Mutating a minibinder against a MerR family regulator

Target, a MerR family transcriptional regulator from Bacillota: MRIKEVSKRFNVSITALRYYEKVGLFEDVNRVNGIREYEDKDIERLSLILTLKNIGLSNETILKYIELNEQGAHTKKQQIQVLKLERQKLLDSIHNQQKNIDSLDYLIYQLKDKEKIKHGEQK

Starting binder, 78 residues: SMTVREQLKSRLSDALEEYFQTGNAAAINATLAAAARVTPELFLELATTAVTTIIEVEGDDREEEKEERVENGLPPDA

Predicted starting complex, target first:
Amino acid sequence: MRIKEVSKRFNVSITALRYYEKVGLFEDVNRVNGIREYEDKDIERLSLILTLKNIGLSNETILKYIELNEQGAHTKKQQIQVLKLERQKLLDSIHNQQKNIDSLDYLIYQLKDKEKIKHGEQK
Amino acid sequence: SMTVREQLKSRLSDALEEYFQTGNAAAINATLAAAARVTPELFLELATTAVTTIIEVEGDDREEEKEERVENGLPPDA
Repeated sequence: MRIKEVSKRFNVSITALRYYEKVGLFEDVNRVNGIREYEDKDIERLSLILTLKNIGLSNETILKYIELNEQGAHTKKQQIQVLKLERQKLLDSIHNQQKNIDSLDYLIYQLKDKEKIKHGEQK
Repeated sequence: SMTVREQLKSRLSDALEEYFQTGNAAAINATLAAAARVTPELFLELATTAVTTIIEVEGDDREEEKEERVENGLPPDA
């Protein structure tokens, strides 16, 4: 599969795909007469990259996970540890957003209480 | 524990991808500004990385386009 078709199918720009190879997210993409030819293994790897990006992993973390994944089953514990650390970051983010919601709820309550006092005191 | 340098290098990588995907360099500029607030040396390091990476990726794009034109029976670039 040529880079233009990969770009359309996965909605990733041609230059972003080249950048992925530059930073090592892809290794050994075959070239035929200087033109990239993406094989099934490359498409599977791209799908995994995009899944991890959609979760919110940085390129550095994605590279670490993919390198472990390609080494096979003996790195399974290390792969799980990488995902567990990211899961914990997501949990921490949820807790922070909950605190932000609580802060907004308090501000809304204060505005409603001030408006209530202003209008209710006249009655 | 990631250092500030390691954090900014990771941010630059993500910012470069956004640039290549969308053409928007705002995240690159923000990352370089943050590096400048740390040290001038870190700014220079990351700015050099960004410029070098863009030149290399876009140069590779031009070379592959030449090969595709030749394969399709067209002149490589005129």

The site centers on a target helix carrying T15, A16, R18, Y19 and K22. Around it lie the target's N11–S13 loop, a loop bearing R31, I35 and R36, and the stretch from S58 to E60. The binder meets this surface mainly with helices 1 and 3. All structures and binding effects here, however believable, are computed rather than measured. Each variant is compared with the parent sequence, meaning the best design so far.

1. Binder E67, on helix 3, rests against target I35. What does E67→A do to binding? Prediction: The mutation is predicted to strengthen binding, and this variant becomes the parent sequence. A67 only grazes target N33, G34 and I35, and binder F20 loses a backbone hydrogen bond to target T15. The glutamate had no salt bridge, so the gain may come from removing an unpaired charge beside a hydrophobic side chain.

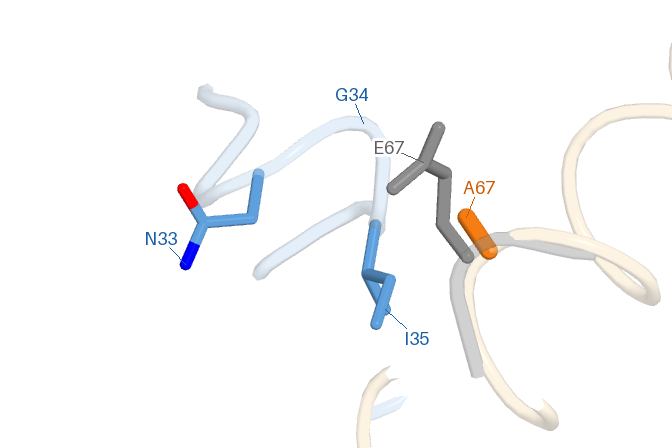
E67→A beside target N33, G34 and I35, with the old side chain gray, the new one orange and target residues blue. Here and below, any dashes link polar atoms that lie close in one sampled model; the description keeps to bonds found in a majority of the models.

2. Binder E64, on helix 3, forms salt bridges with target R18 and R36, hydrogen-bonds to the R36 backbone and touches I35. How does E64→I fare? Prediction: Predicted binding is greatly reduced, and the parent sequence stands. I64 keeps only a packing contact with target R18, and binder D60 loses its salt bridge to target R31. Isoleucine can neither pair with arginine nor accept a hydrogen bond through its side chain, which probably explains the cost.

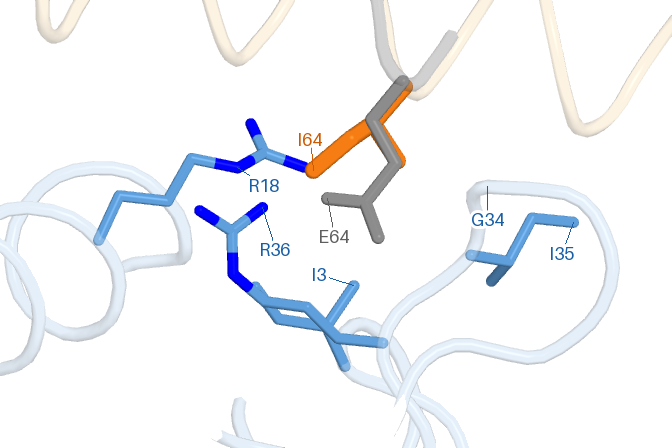
E64→I with target R18, I35 and R36.

3. Histidine is polar and mostly uncharged. What happens when E64→H puts it among the glutamate's partners, target R18, I35 and R36? Prediction: This variant is far less likely to bind, by the model, so E64 stays. H64 hydrogen-bonds to target R18 and the R36 backbone, but the salt bridges are gone, and binder D14 loses contacts with target S58 and N59. Hydrogen bonding alone seems a poor substitute for negative charge here.

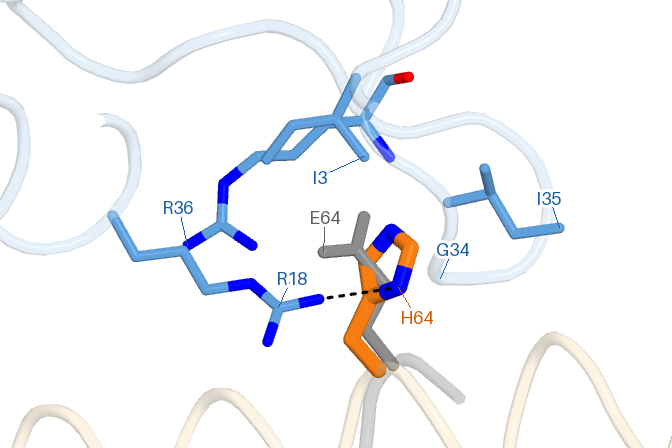
E64→H with target R18, I35 and R36.

4. Binder E17, on helix 1, lies against target Y19, hydrogen-bonds to Y20 and N59, and forms a salt bridge with K53. What should we expect from E17→G? Prediction: The mutation is predicted to stabilize the complex and joins the parent sequence. G17 merely brushes target Y19, and binder D60 loses its salt bridge to target R31. The contacts do not explain the gain, though burying the glutamate may have cost more in lost hydration than its bonds repaid.

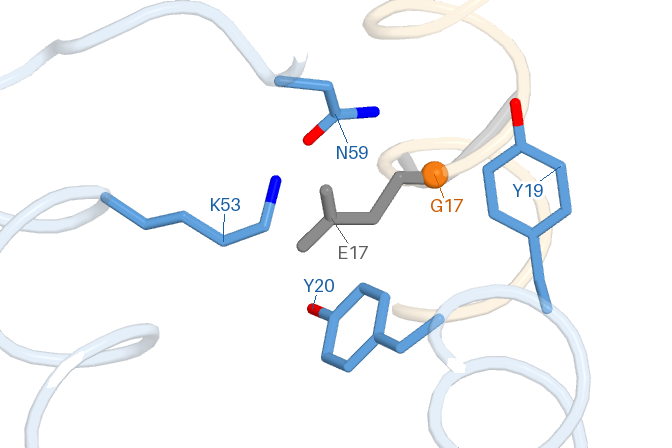
E17→G with target Y19, Y20, K53 and N59.

5. In this parent sequence, binder E64 still pairs with target R18 and R36. How does a long, flexible side chain serve there, in E64→M? Prediction: Predicted binding is reduced, and the variant is set aside. M64 leans on target R18 without the salt bridges or the backbone hydrogen bond, and binder E71 slips off target I35. Isoleucine, histidine and methionine differ in shape but all lack a carboxylate, which points to that group as what matters.

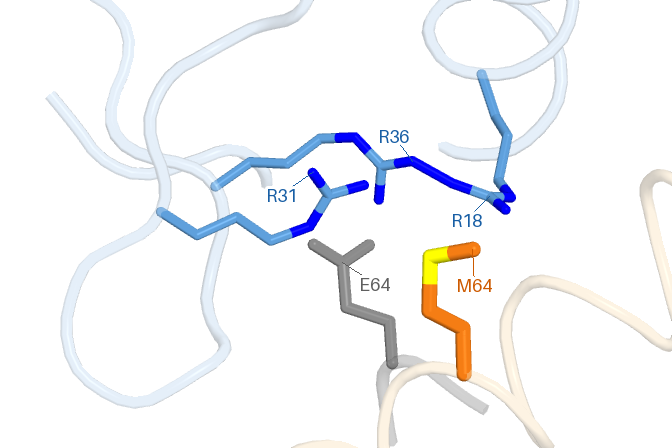
E64→M with target R18, R31 and R36, the old binder superimposed on the new pose.

6. Binder M2, in the loop at the start of the chain, touches target E60. What follows from M2→Y? Prediction: Predicted binding is essentially unchanged, and M2 stays. Y2 keeps the contact and adds a hydrogen bond to target E60, while the backbone of binder F20 regains its bond to target T15. A new hydrogen bond near a chain end may be worth little, since water competes for it and the end is probably mobile.

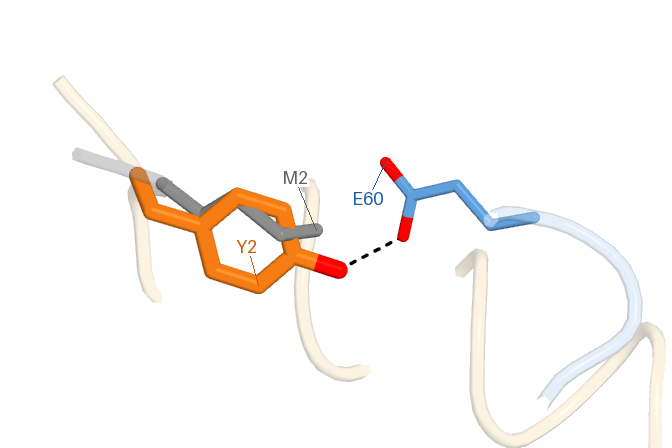
M2→Y beside target E60.

7. Binder Q21, on helix 1, hydrogen-bonds to the backbone of target N11 and S13 and sits against V12. What does an aromatic ring do here, in Q21→F? Prediction: The mutation is predicted to weaken binding sharply and is not kept. F21 contacts target V12 and A16, and the bond from binder F20 to target T15 returns. The ring cannot hydrogen-bond to the loop backbone, however, and may leave those polar groups covered without a partner.

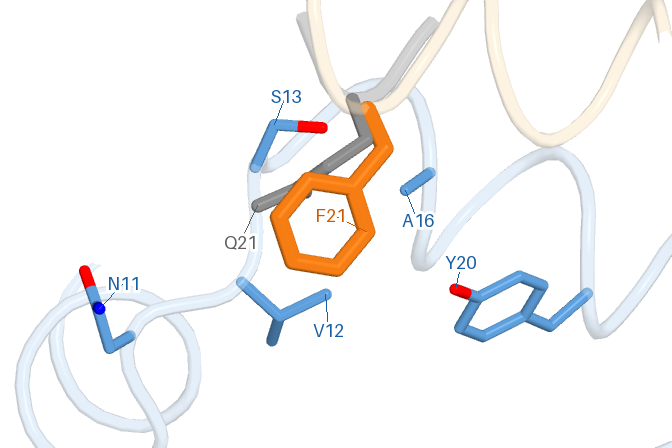
Q21→F with target N11, V12, S13 and A16.

8. Binder L44, on helix 3, has no lasting contact with the target. What is the effect of adding a charge with L44→E? Prediction: The variant is about as likely to bind as the parent sequence, by the model, and L44 remains. E44 finds no steady partner either, so the position probably lies too far from the interface to matter much.

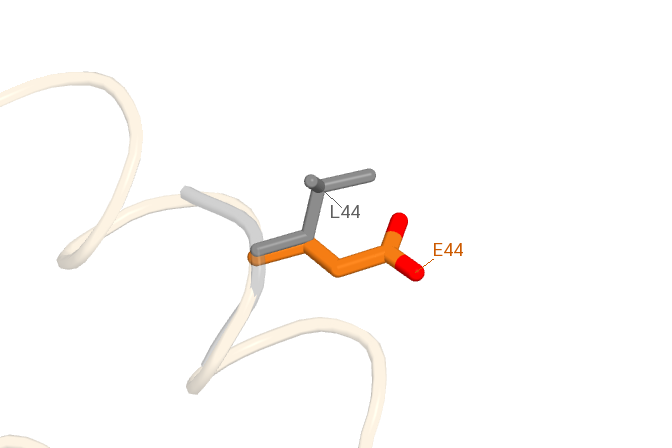
L44→E, with no target residue near enough to draw.

9. Return to binder Q21 and its hydrogen bonds to the backbone of target N11 and S13. How does a shorter polar residue compare, in Q21→T? Prediction: The mutation is predicted to destabilize the complex, so Q21 stays. T21 makes only glancing contact with target S13, A16 and Y20, although binder F20 again bonds to target T15. Threonine has a hydroxyl to offer, but it appears too short to reach the glutamine's partners.

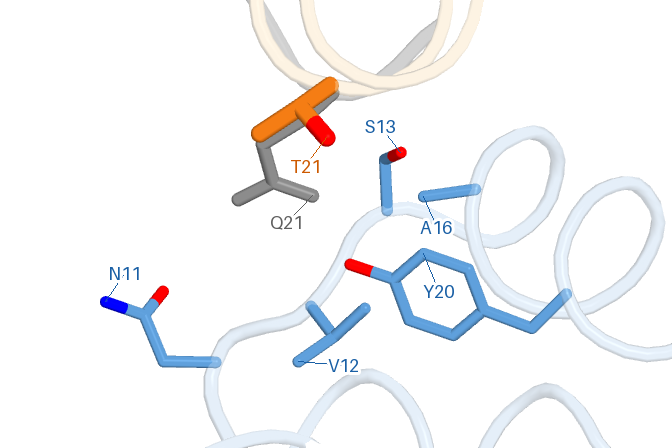
Q21→T with target N11, V12, S13, A16 and Y20.

10. Leucine is close to glutamine in size. What happens when Q21→L places it where the binder's amide meets the target's N11–S13 loop? Prediction: This variant is less likely to bind, by the model, and is dropped. L21 nestles against target V12 and A16, and the bond from binder F20 to target T15 reappears. Like phenylalanine and threonine, it loses the hydrogen bonds to the loop backbone, suggesting that the position needs both reach and a polar tip.

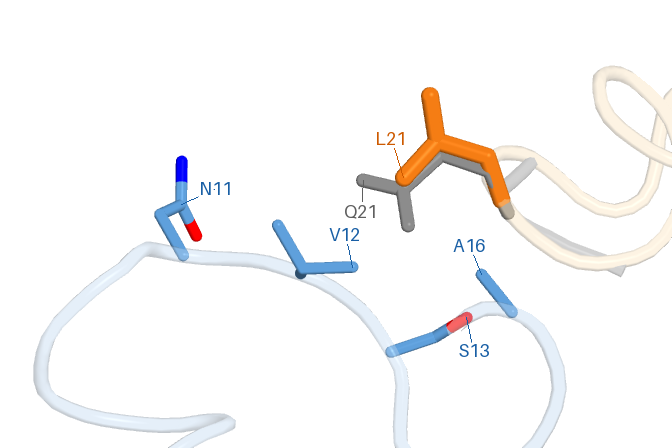
Q21→L with target N11, V12, S13 and A16.

11. Binder A67 now rests on target I35. What comes of a larger hydrophobic side chain, in A67→L? Prediction: Predicted binding stays about level, and A67 is retained. L67 touches target G34 as well as I35, binder D60 gains a salt bridge to target R18, and binder F20 bonds to target T15. Since alanine and leucine fare alike, the earlier gain here more likely reflects the removal of glutamate than a need for a small residue.

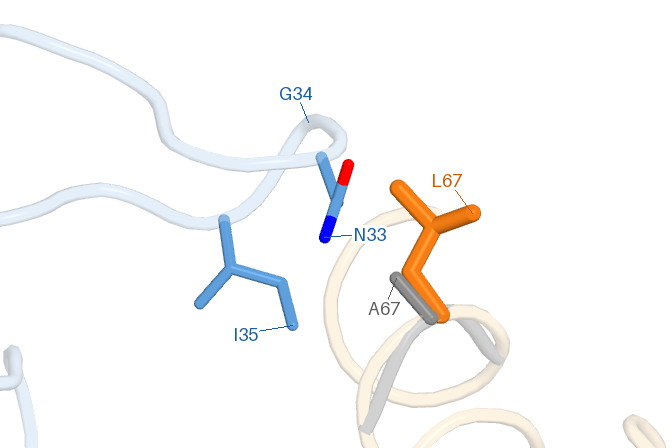
A67→L with target N33, G34 and I35.

12. Binder L16, on helix 1, lies against the ring of target Y19. What results when L16→Y sets another ring beside it? Prediction: The mutation is predicted to destabilize the complex severely, and L16 stays. Y16 still contacts target Y19, while binder T53 loses touch with target K22. That small change in contacts hardly accounts for so large an effect, but the bulkier side chain may disturb how the binder's helices sit on the target.

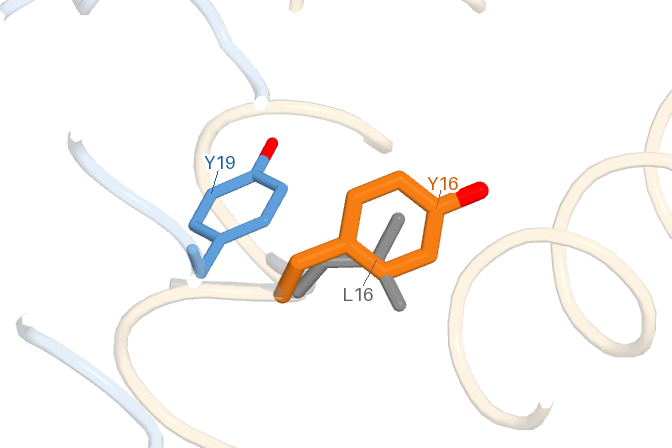
L16→Y beside target Y19.

13. Binder F20, on helix 1, covers target T15, A16 and Y19, and its backbone hydrogen-bonds to target S13. Where does F20→T leave the complex? Prediction: The mutation is predicted to weaken binding, so F20 is kept. T20 touches the same target residues and preserves the backbone bond. Having the same neighbors need not mean burying the same area, and threonine probably covers this patch less fully than the ring does.

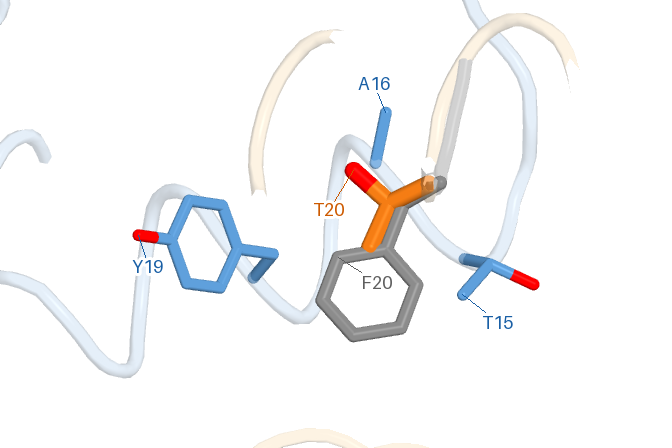
F20→T with target T15, A16 and Y19.

14. Consider binder L16 again, alongside target Y19. What if it is trimmed to a methyl group, in L16→A? Prediction: Predicted binding is little changed, and the parent sequence stands. Binder A16 still reaches target Y19, and binder Q21 adds a hydrogen bond to target S13. Taken with the tyrosine variant, this suggests that the position tolerates a smaller side chain much more readily than a larger one.

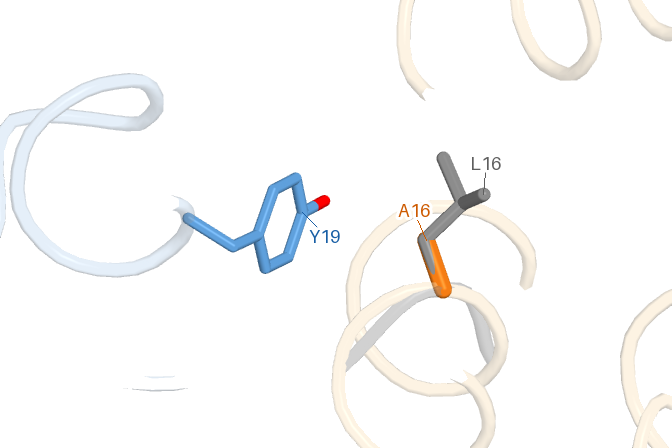
L16→A beside target Y19.

15. Binder D61, on helix 3, lies against target R18 and forms a salt bridge with it. How does D61→G turn out? Prediction: Predicted binding is improved, and the mutation enters the parent sequence. G61 scarcely meets target R18. Binder E64 gains contact with target I3, and binder V57 takes over from T53 against target K22. Removing the side chain may let helix 3 settle more favorably, while binder E64 still supplies a charge partner for target R18.

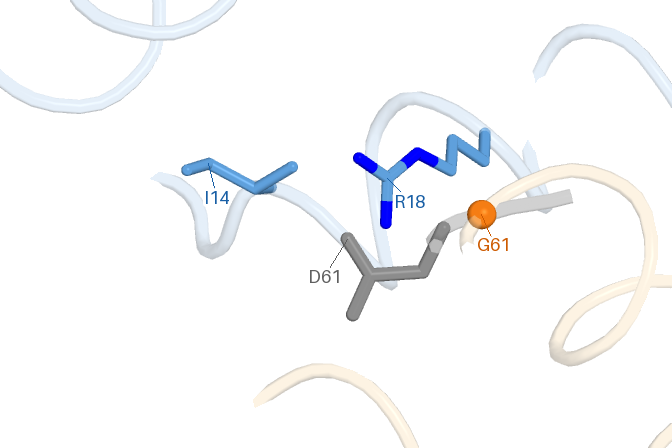
D61→G with target I14 and R18.

16. Binder E68, on helix 3, forms a salt bridge with target K4 and touches I35. What does E68→A bring? Prediction: The variant is neither clearly more nor less likely to bind, by the model, so E68 stays. A68 loses the salt bridge and only skims target I35, while binder E71 gains a hydrogen bond to target N33. Either the new bond compensates, or the salt bridge contributes little.

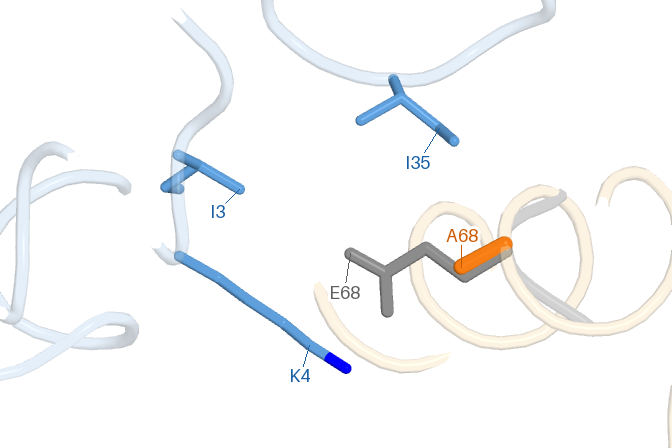
E68→A with target I3, K4 and I35.

The best design of the series combines E17→G, D61→G and E67→A. It is far more likely to bind than the starting binder, by the model, and its interface is predicted with confidence.

Final binder: SMTVREQLKSRLSDALGEYFQTGNAAAINATLAAAARVTPELFLELATTAVTTIIEVEGDGREEEKAERVENGLPPDA

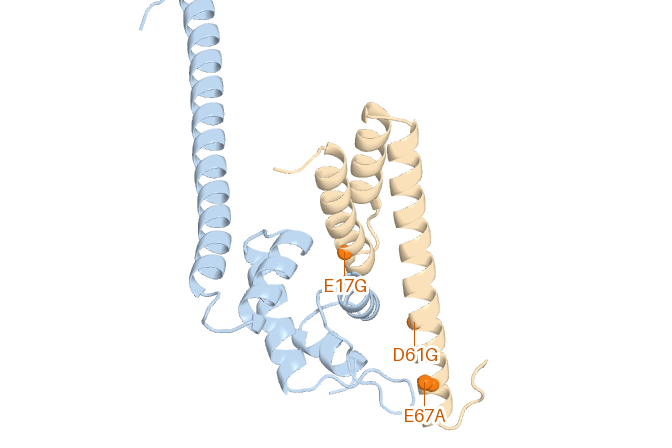
The whole final complex, with the target pale blue, the binder pale orange and the side chains that differ from the start as orange spheres.

What, then, does this target want from a binder? The predictions favor a glutamate at binder position 64, where it pairs with target R18 and R36 and bonds to the R36 backbone. They favor a glutamine at 21, long and polar enough to bond to the backbone of target N11 and S13, and a phenylalanine at 20 to cover target T15, A16 and Y19. Binder position 16, also against target Y19, accepts leucine or alanine. Binder S13, D14, T53, E56, V57, D60 and E71 also line the modelled interface, but no variant tests them.

The predictions disfavor removing the charge at binder position 64, replacing the amide at 21 with a short or hydrophobic side chain, shrinking 20 to threonine and enlarging 16 to tyrosine. Nor do they reward every acidic residue near this basic surface. Glycine is preferred to the starting acids at 17 and 61, despite the lost salt bridges, though it is the only replacement tried at either. At 67, an uncharged alanine or leucine suits the modelled contact with target I35, while the mutations tried at binder positions 2, 44 and 68 make little predicted difference.